Side-chain chemistry at the interface of a minibinder and a cupin domain

The site considered here posed a problem of mixed chemistry. It lay on a cupin domain-containing protein from Actinomycetes, where short stretches of strand adjoined loops bearing acidic, basic and aromatic side chains. A binder had to cover the apolar groups while offering partners to the charges and backbone groups that it screened from water.

The target sequence was MATRRVVTGLGHDGTARVVSDGPAPHVLTDERAPGYETVQLWATDDVPAVPCDGTDPTGPGQAFFPRPRGSRFFVSVFPAGMGTAPPDGSASPERIHSHVTRTVDYGIVLHGELTLVLDSGDEVTLRAGDTVVQNGTMHGWRNSSGAPATIAFVVLGAEEAAP

The starting design, a 92-residue minibinder, was LKIKYDDDDAEVIFDDGDTLELDLSEIEEEEKEKQLEKLASFLKSHGYNVKEGVDVSKSDEDENSAVLEYVGDNLVITVYDKDTKKSKLYML

A model of the two together, with the target as the first chain:
Amino acid sequence: MATRRVVTGLGHDGTARVVSDGPAPHVLTDERAPGYETVQLWATDDVPAVPCDGTDPTGPGQAFFPRPRGSRFFVSVFPAGMGTAPPDGSASPERIHSHVTRTVDYGIVLHGELTLVLDSGDEVTLRAGDTVVQNGTMHGWRNSSGAPATIAFVVLGAEEAAP
Amino acid sequence: LKIKYDDDDAEVIFDDGDTLELDLSEIEEEEKEKQLEKLASFLKSHGYNVKEGVDVSKSDEDENSAVLEYVGDNLVITVYDKDTKKSKLYML
């Protein structure tokens, strides 16, 4: 799935310009979940210096999660049924849990619906236009609908809280 | 290259059948470092440019590459294939 990315930056003459406008070039897939995509939009690895020329930081060699003080901006596509139990009752990997202890995540559902699953057993179903904040706690995503869902994330690299 | 995994184990498999097994079930910090070193060495022996999460340099699109990191107890791997120009994400 193509996601249009518009990037601005400082031109040679010191004026603001559109430095790229087109499909975001770097997409991650998961062979165990056909139709799953993560479209990488931007990244920082420390406090960014601005203004900048808009050189693309995404691509091969980029860690998926940010370092402390860094960030990631991406859109994920969850195919229908991802994270649900298979009909045979197995607890197979279609239910995804992620342990993200050193990030704060901002999310906005763009299309469809997704269920946030927490290790307390709480579940929240989010629909297009709904927002979510994840404060470094264990969670997973499930798409129990009959259609693909998309969600945008901005993920902020944090330090682990002191003991 | 393929990675097959379940809750406790992963296999990293190349097309020639060469395989590395990883134990995902018992993760102390020293063991995490040892597994990253083993996985990195295995991938490098097959021509991959391998980075760990602290290395912020970009990889050349003309070579196969991987980024390895533990995020909590999850081993997160991205793999880039120079021939297809595609990347895969594995969260183990």

All structures and outcomes below reflect a model's prediction of the interface, and none was measured in a laboratory. A script chose the mutations, always in the binder, and each variant was compared with the parent sequence, meaning the best design up to that point.

In the starting model, the binder's seventh strand ran alongside the target, with binder S87 and L89 making backbone hydrogen bonds to target T29. Binder K88 and Y90 engaged target E31, while binder Y5, in the first strand, lay against target R32. Binder V71, V76, L89 and M91 covered the target's aromatic pair, F64 and F65, and a binder loop containing V56, K58 and S59 reached target D45, R67 and the stretch from D56 to P60.

The outcome of the first trial, Y80H/L89N, was a predicted gain in binding. Histidine at position 80, in the sixth strand, rested on target P60 as tyrosine had. Asparagine at 89, polar but close to leucine in size, kept both the packing against target L28 and F64 and the backbone pairing with T29. Nearby, binder I3 gained a backbone hydrogen bond to target E31, and binder K88 and Y90 settled against target T29 and D30 respectively, although binder S87 gave up a hydrogen bond to T29. This suggested a favorable reseating of the strand, but neither mutation could be credited alone. The double mutant became the parent sequence.

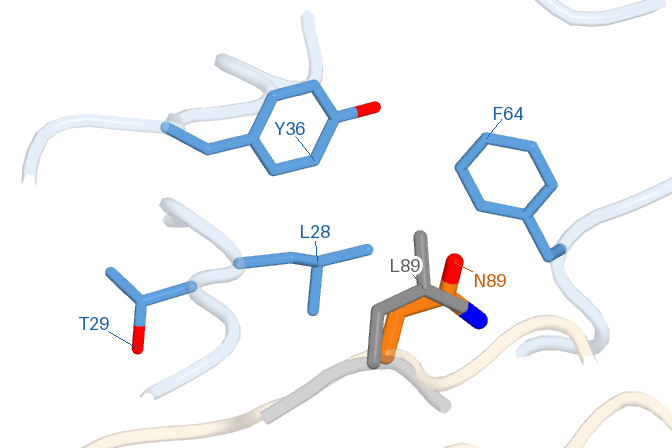
L89N is shown with the old side chain in gray, the new one in orange, and target residues L28, T29, Y36 and F64 in blue. Each close-up shows one of several predicted models, with close polar atoms joined by dashes; some don't hold up in repeat predictions, and the text doesn't count them.

Modelled in complex with the target, the E69M variant was seemingly a weaker binder. The glutamate, in the fifth strand, had formed a hydrogen bond to the backbone of target F64. Methionine packed on target F65 instead, and binder V54 came to rest on target R67. The added apolar contact apparently did not repay the loss of a specific polar one, and the parent was retained.

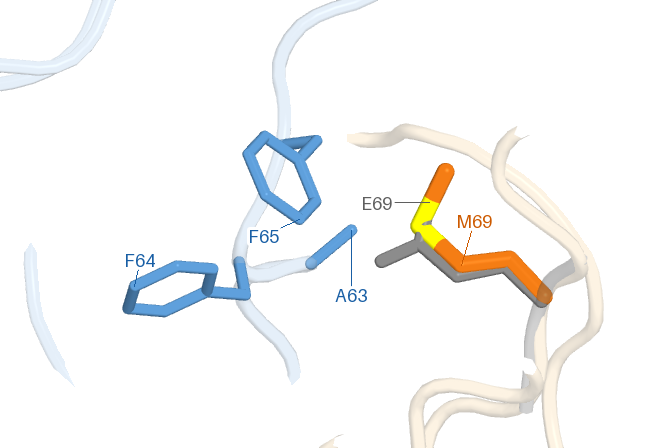
E69M is shown beside target A63, F64 and F65.

The next trial evaluated Y90K, and the resulting binder was predicted to be far looser than the parent. Tyrosine had lain against target D30 and E31 and hydrogen-bonded to the latter. Lysine formed a salt bridge with D30 but left E31, and the neighboring contacts of binder I3 with target E31, binder K88 with target T29, and binder M91 with target F64 disappeared. Even beside acidic residues, a flexible cation seemed a poor substitute for a broad ring with a hydroxyl group.

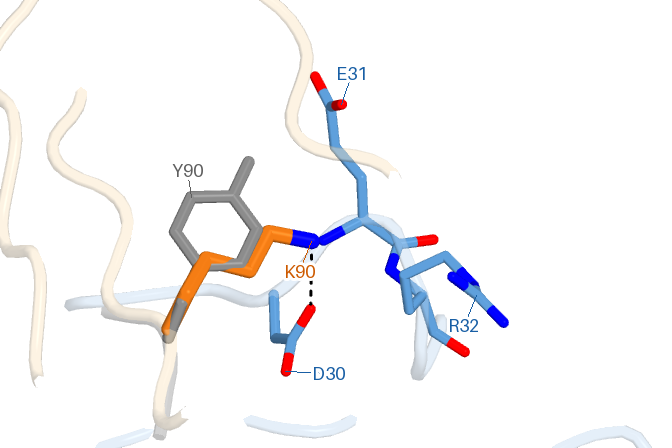
Y90K is shown against target D30, E31 and R32.

With K88I, binding was likely to be much poorer. Lysine had packed on target T29 while its amino group formed a salt bridge with target E31. Isoleucine could lean on E31 but offered nothing to its charge. Binder I3 also lost its hydrogen bond to that glutamate, and binder V71 and Y90 drew away from target T101 and D30. Replacing the carboxylate's partner with a branched hydrocarbon was the probable cause.

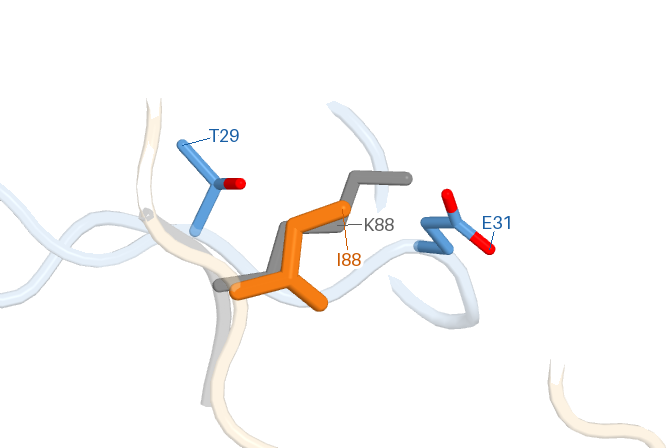
K88I is shown next to target T29 and E31.

K51H/N89D appeared severely detrimental to predicted binding. In the parent, K51 in the fourth strand had only grazed target G61, whereas N89 sat against target L28 and F64 and paired with the backbone of T29. The variant could not be placed on the target with confidence, so no new contacts could be read. A carboxylate would plausibly be costly in that apolar setting, close to the target's acidic D30, although the histidine may have contributed.

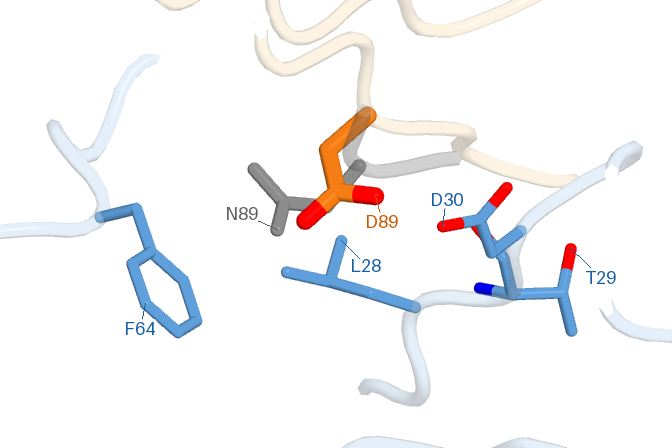
N89D is shown among target L28, T29, D30 and F64.

The G53W variant was predicted to bind less tightly than the parent. This loop glycine had scarcely reached target A63, whereas tryptophan hydrogen-bonded to the backbone of target F65 and packed on target R67 and P68. These richer contacts did not explain the decline. Glycine allows backbone angles that other residues resist, and the loop may have depended on that freedom.

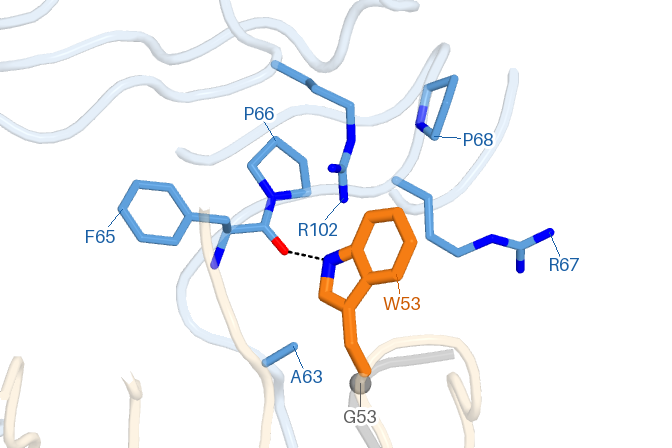
G53W is shown with target A63, F65, P66, R67, P68 and R102.

For L1P/Y5F, the computed outcome was no real change in binding. The terminal leucine had brushed target E31, and proline made no lasting contact. Y5 had by now only a marginal contact with target R32, which phenylalanine reproduced. The tyrosine hydroxyl thus seemed to contribute little, and neither mutation was carried forward.

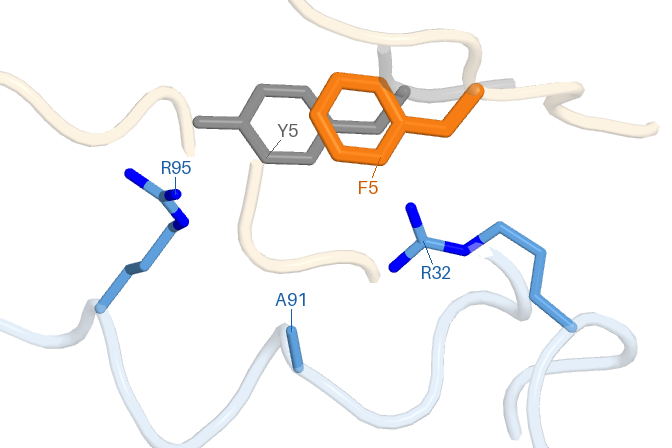
Y5F is shown near target R32, A91 and R95.

In the modelled complex, K88N seemed a weaker binder than the parent. Asparagine still packed on target T29 and added a hydrogen bond to it, while binder S87 recovered its earlier bond to the same threonine. The salt bridge to target E31, however, was gone. A neutral polar residue appeared less damaging here than isoleucine, yet lacked the reach and charge of lysine.

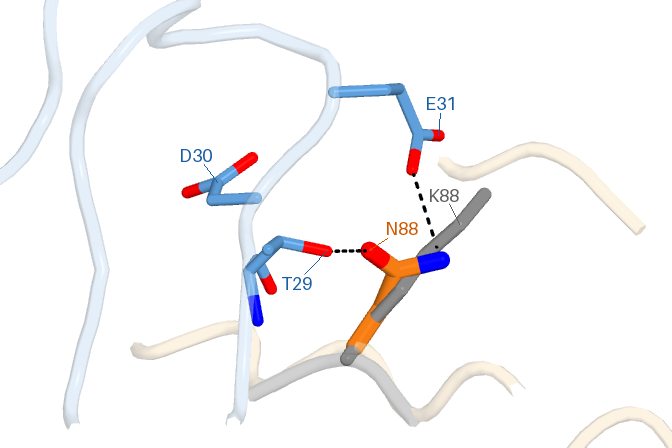
K88N is shown alongside target T29, D30 and E31.

Evaluation of S65G/N89A gave a binder expected to be far looser than the parent. Serine, in the fifth strand, had lightly touched target P60 and G61, and glycine held no consistent contact. Alanine kept the backbone pairing with target T29 but no longer reached L28 or F64. Binder K51 gained packing on target G61, but binder V56, K58 and K88 lost contacts with target R67, D56 and T29 respectively. An unfilled space at position 89 was a reasonable explanation, though glycine could also have loosened its own strand.

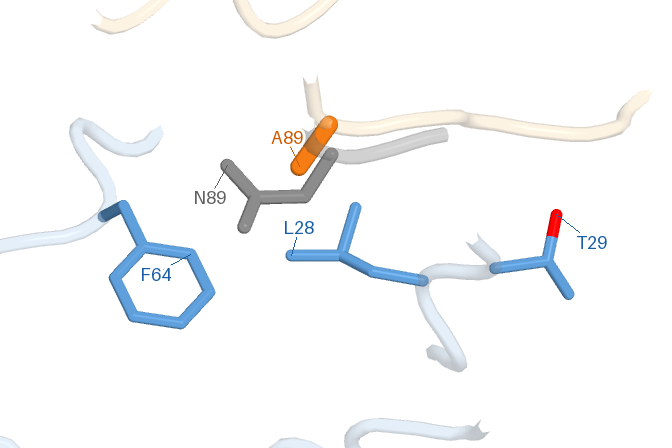
N89A is shown facing target L28, T29 and F64.

When E61S/Y90P was introduced, predicted binding became much poorer. The loop residue E61 had hydrogen-bonded to target H26 and packed on target P60, while Y90 had covered target D30 and E31. No reliable bound arrangement emerged for the variant. Proline removed the aromatic ring and the backbone amide hydrogen, and could have distorted the strand that paired with the target, but its effect was not separated from that of serine.

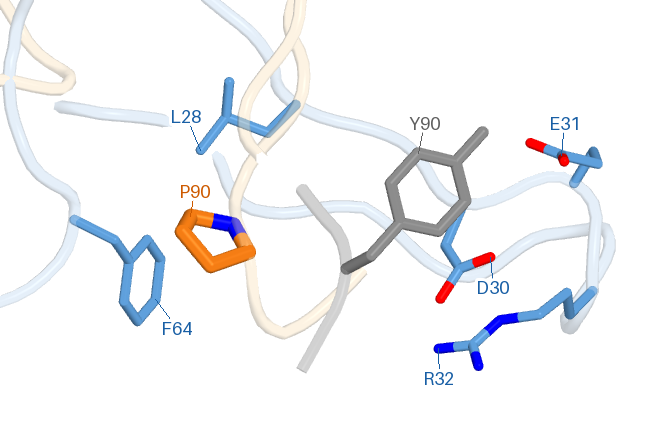
Y90P is shown with target L28, D30, E31, R32 and F64, the variant having been laid onto the earlier design's pose.

V54A/Y90P appeared highly unfavorable for computed binding. The loop valine had made only glancing contact with target R67, and the model again failed to settle on a complex. Since both this variant and the preceding one replaced the tyrosine that engaged target D30 and E31, proline at 90 was the likeliest common cause, although it was never tested alone.

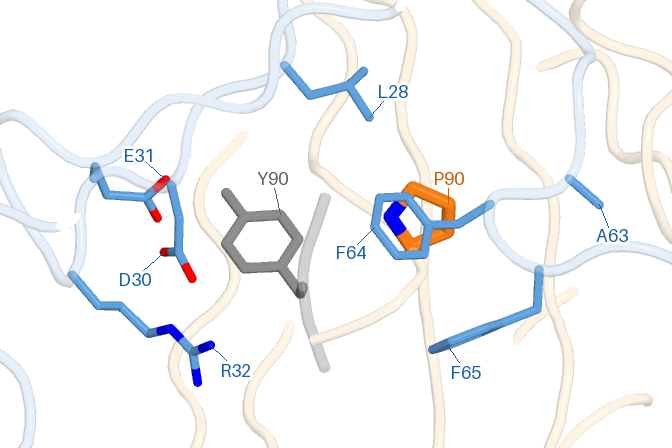
Y90P, in a variant superimposed on the earlier design's pose, is shown with target L28, D30, E31, R32, A63, F64 and F65.

The E61K variant was predicted to bind about as tightly as the parent. Lysine gave up the hydrogen bond to target H26 and kept only a faint contact with target P60. Tolerance of a charge reversal implied that these interactions were dispensable, which further pointed to proline as the difficulty in E61S/Y90P. The parent remained unchanged.

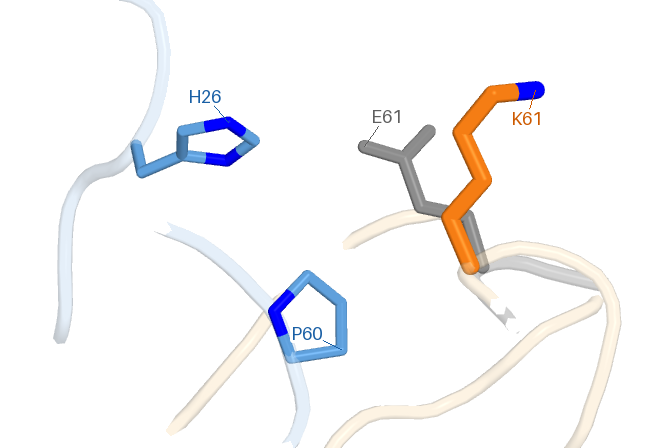
E61K is shown beside target H26 and P60.

The predicted result of D6N/V56T was essentially unaltered binding. Neither aspartate nor asparagine at position 6, in the first strand, held a contact with the target. Threonine at 56 packed on target D45 and R67 just as valine had. The two have nearly the same branched shape, and the added hydroxyl seemed to bring neither benefit nor penalty between these charged residues. The mutations were not kept.

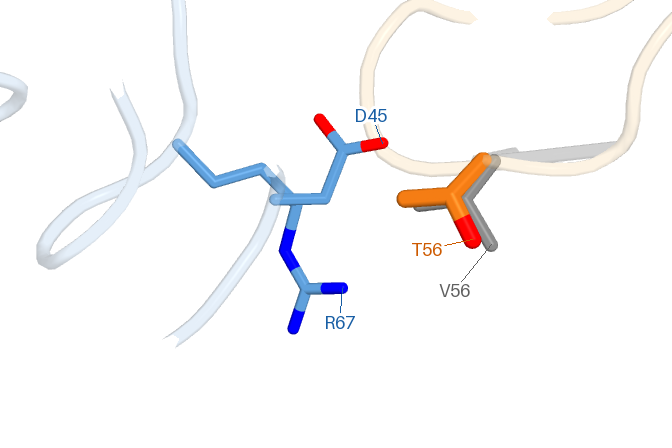
V56T is shown against target D45 and R67.

As modelled with the target, D7N/K88Y was apparently a weaker binder. The loop aspartate had no persistent contact, and asparagine merely approached target R95. Tyrosine at 88 exchanged the packing on target T29 and the salt bridge with E31 for slight contacts with L28, T29 and E31. Binder I3 and M91 also lost their contacts with target E31 and F64. D7N could not be excluded as a cause, but the result agreed with the other replacements of K88, each of which removed the salt bridge.

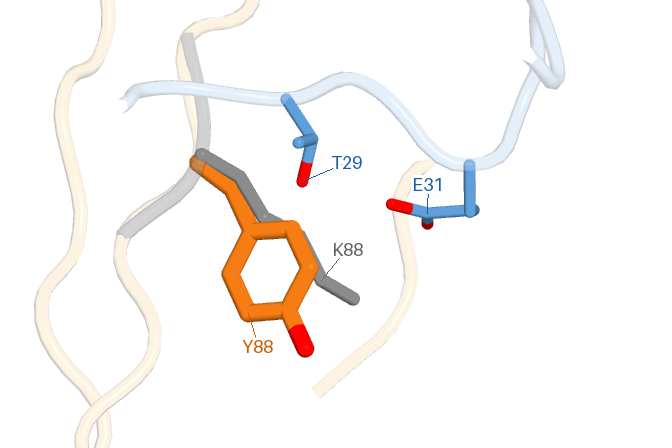
K88Y is shown next to target T29 and E31.

The following trial examined Y5E, and the resulting binder was predicted to be tighter than the parent. Where tyrosine had only skimmed target R32, glutamate formed a salt bridge with it. Phenylalanine at this position, tested together with L1P, had made no evident difference, so the arginine seemed better served by an opposite charge than by a loosely placed ring. This variant became the parent sequence.

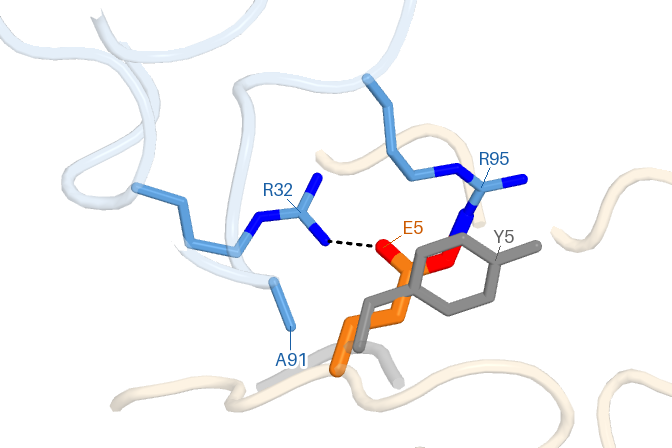
Y5E is shown near target R32, A91 and R95.

With S25T/V71A, binding was likely to be comparable to that of the new parent. The loop position 25 stayed clear of the target with either side chain. Alanine at 71, in the fifth strand, retained valine's packing on target F65 but not on T101. Meanwhile binder E61 hydrogen-bonded to target H26, and binder E69 gained packing on target A63 and a hydrogen bond to the backbone of F65. These adjustments may have offset a small loss, and the parent was retained.

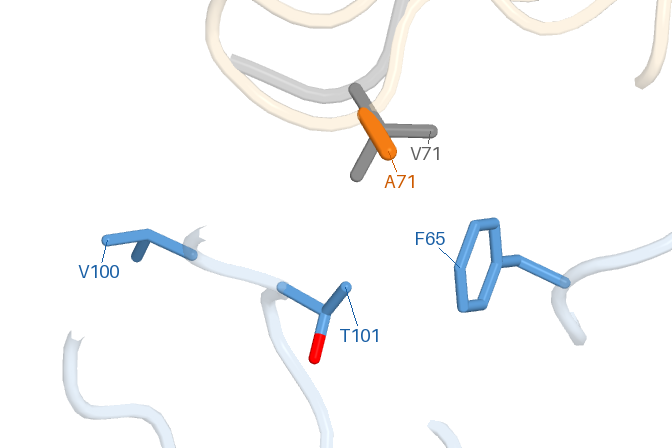
V71A is shown with target F65, V100 and T101.

The best design overall therefore carried Y5E/Y80H/L89N. It was predicted to bind more tightly than the starting design, and its interface was modelled with confidence.

Its sequence was LKIKEDDDDAEVIFDDGDTLELDLSEIEEEEKEKQLEKLASFLKSHGYNVKEGVDVSKSDEDENSAVLEYVGDNLVITVHDKDTKKSKNYML

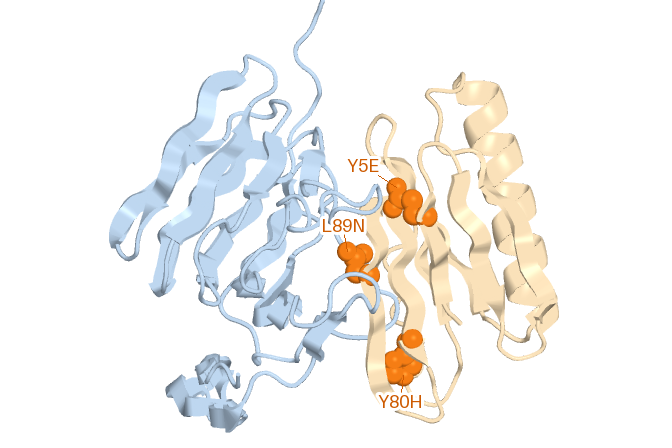
The whole final complex is shown with the target in pale blue, the binder in pale orange, and the side chains that differ from the start as orange spheres.

Taken together, the predictions favored a binder whose seventh strand paired with the backbone of target T29 and presented well-matched side chains at positions 88 to 90. Position 88 called for a long, positively charged residue able to reach target E31. Position 89 appeared to suit a neutral side chain large enough to meet target L28 and F64, with asparagine preferred in the company of H80, although every change there came with a second mutation. At position 90 the preference was for tyrosine, lying across target D30 to R32 and hydrogen-bonding to E31. Beyond that strand, the models favored glutamate at binder position 5, opposite target R32, and at 69, against the backbone of target F64, with binder V71, V76 and M91 covering target F65.

Binder positions 56, 61 and 71 tolerated the substitutions tried. The predictions argued against removing the charge at 88, placing lysine or proline at 90, or putting methionine at 69 or tryptophan at 53, and more tentatively against aspartate or alanine at 89. Additional contacts were not in themselves rewarded, and the favored side chains were those that complemented the target's charges while leaving the strand pairing and its surrounding packing intact.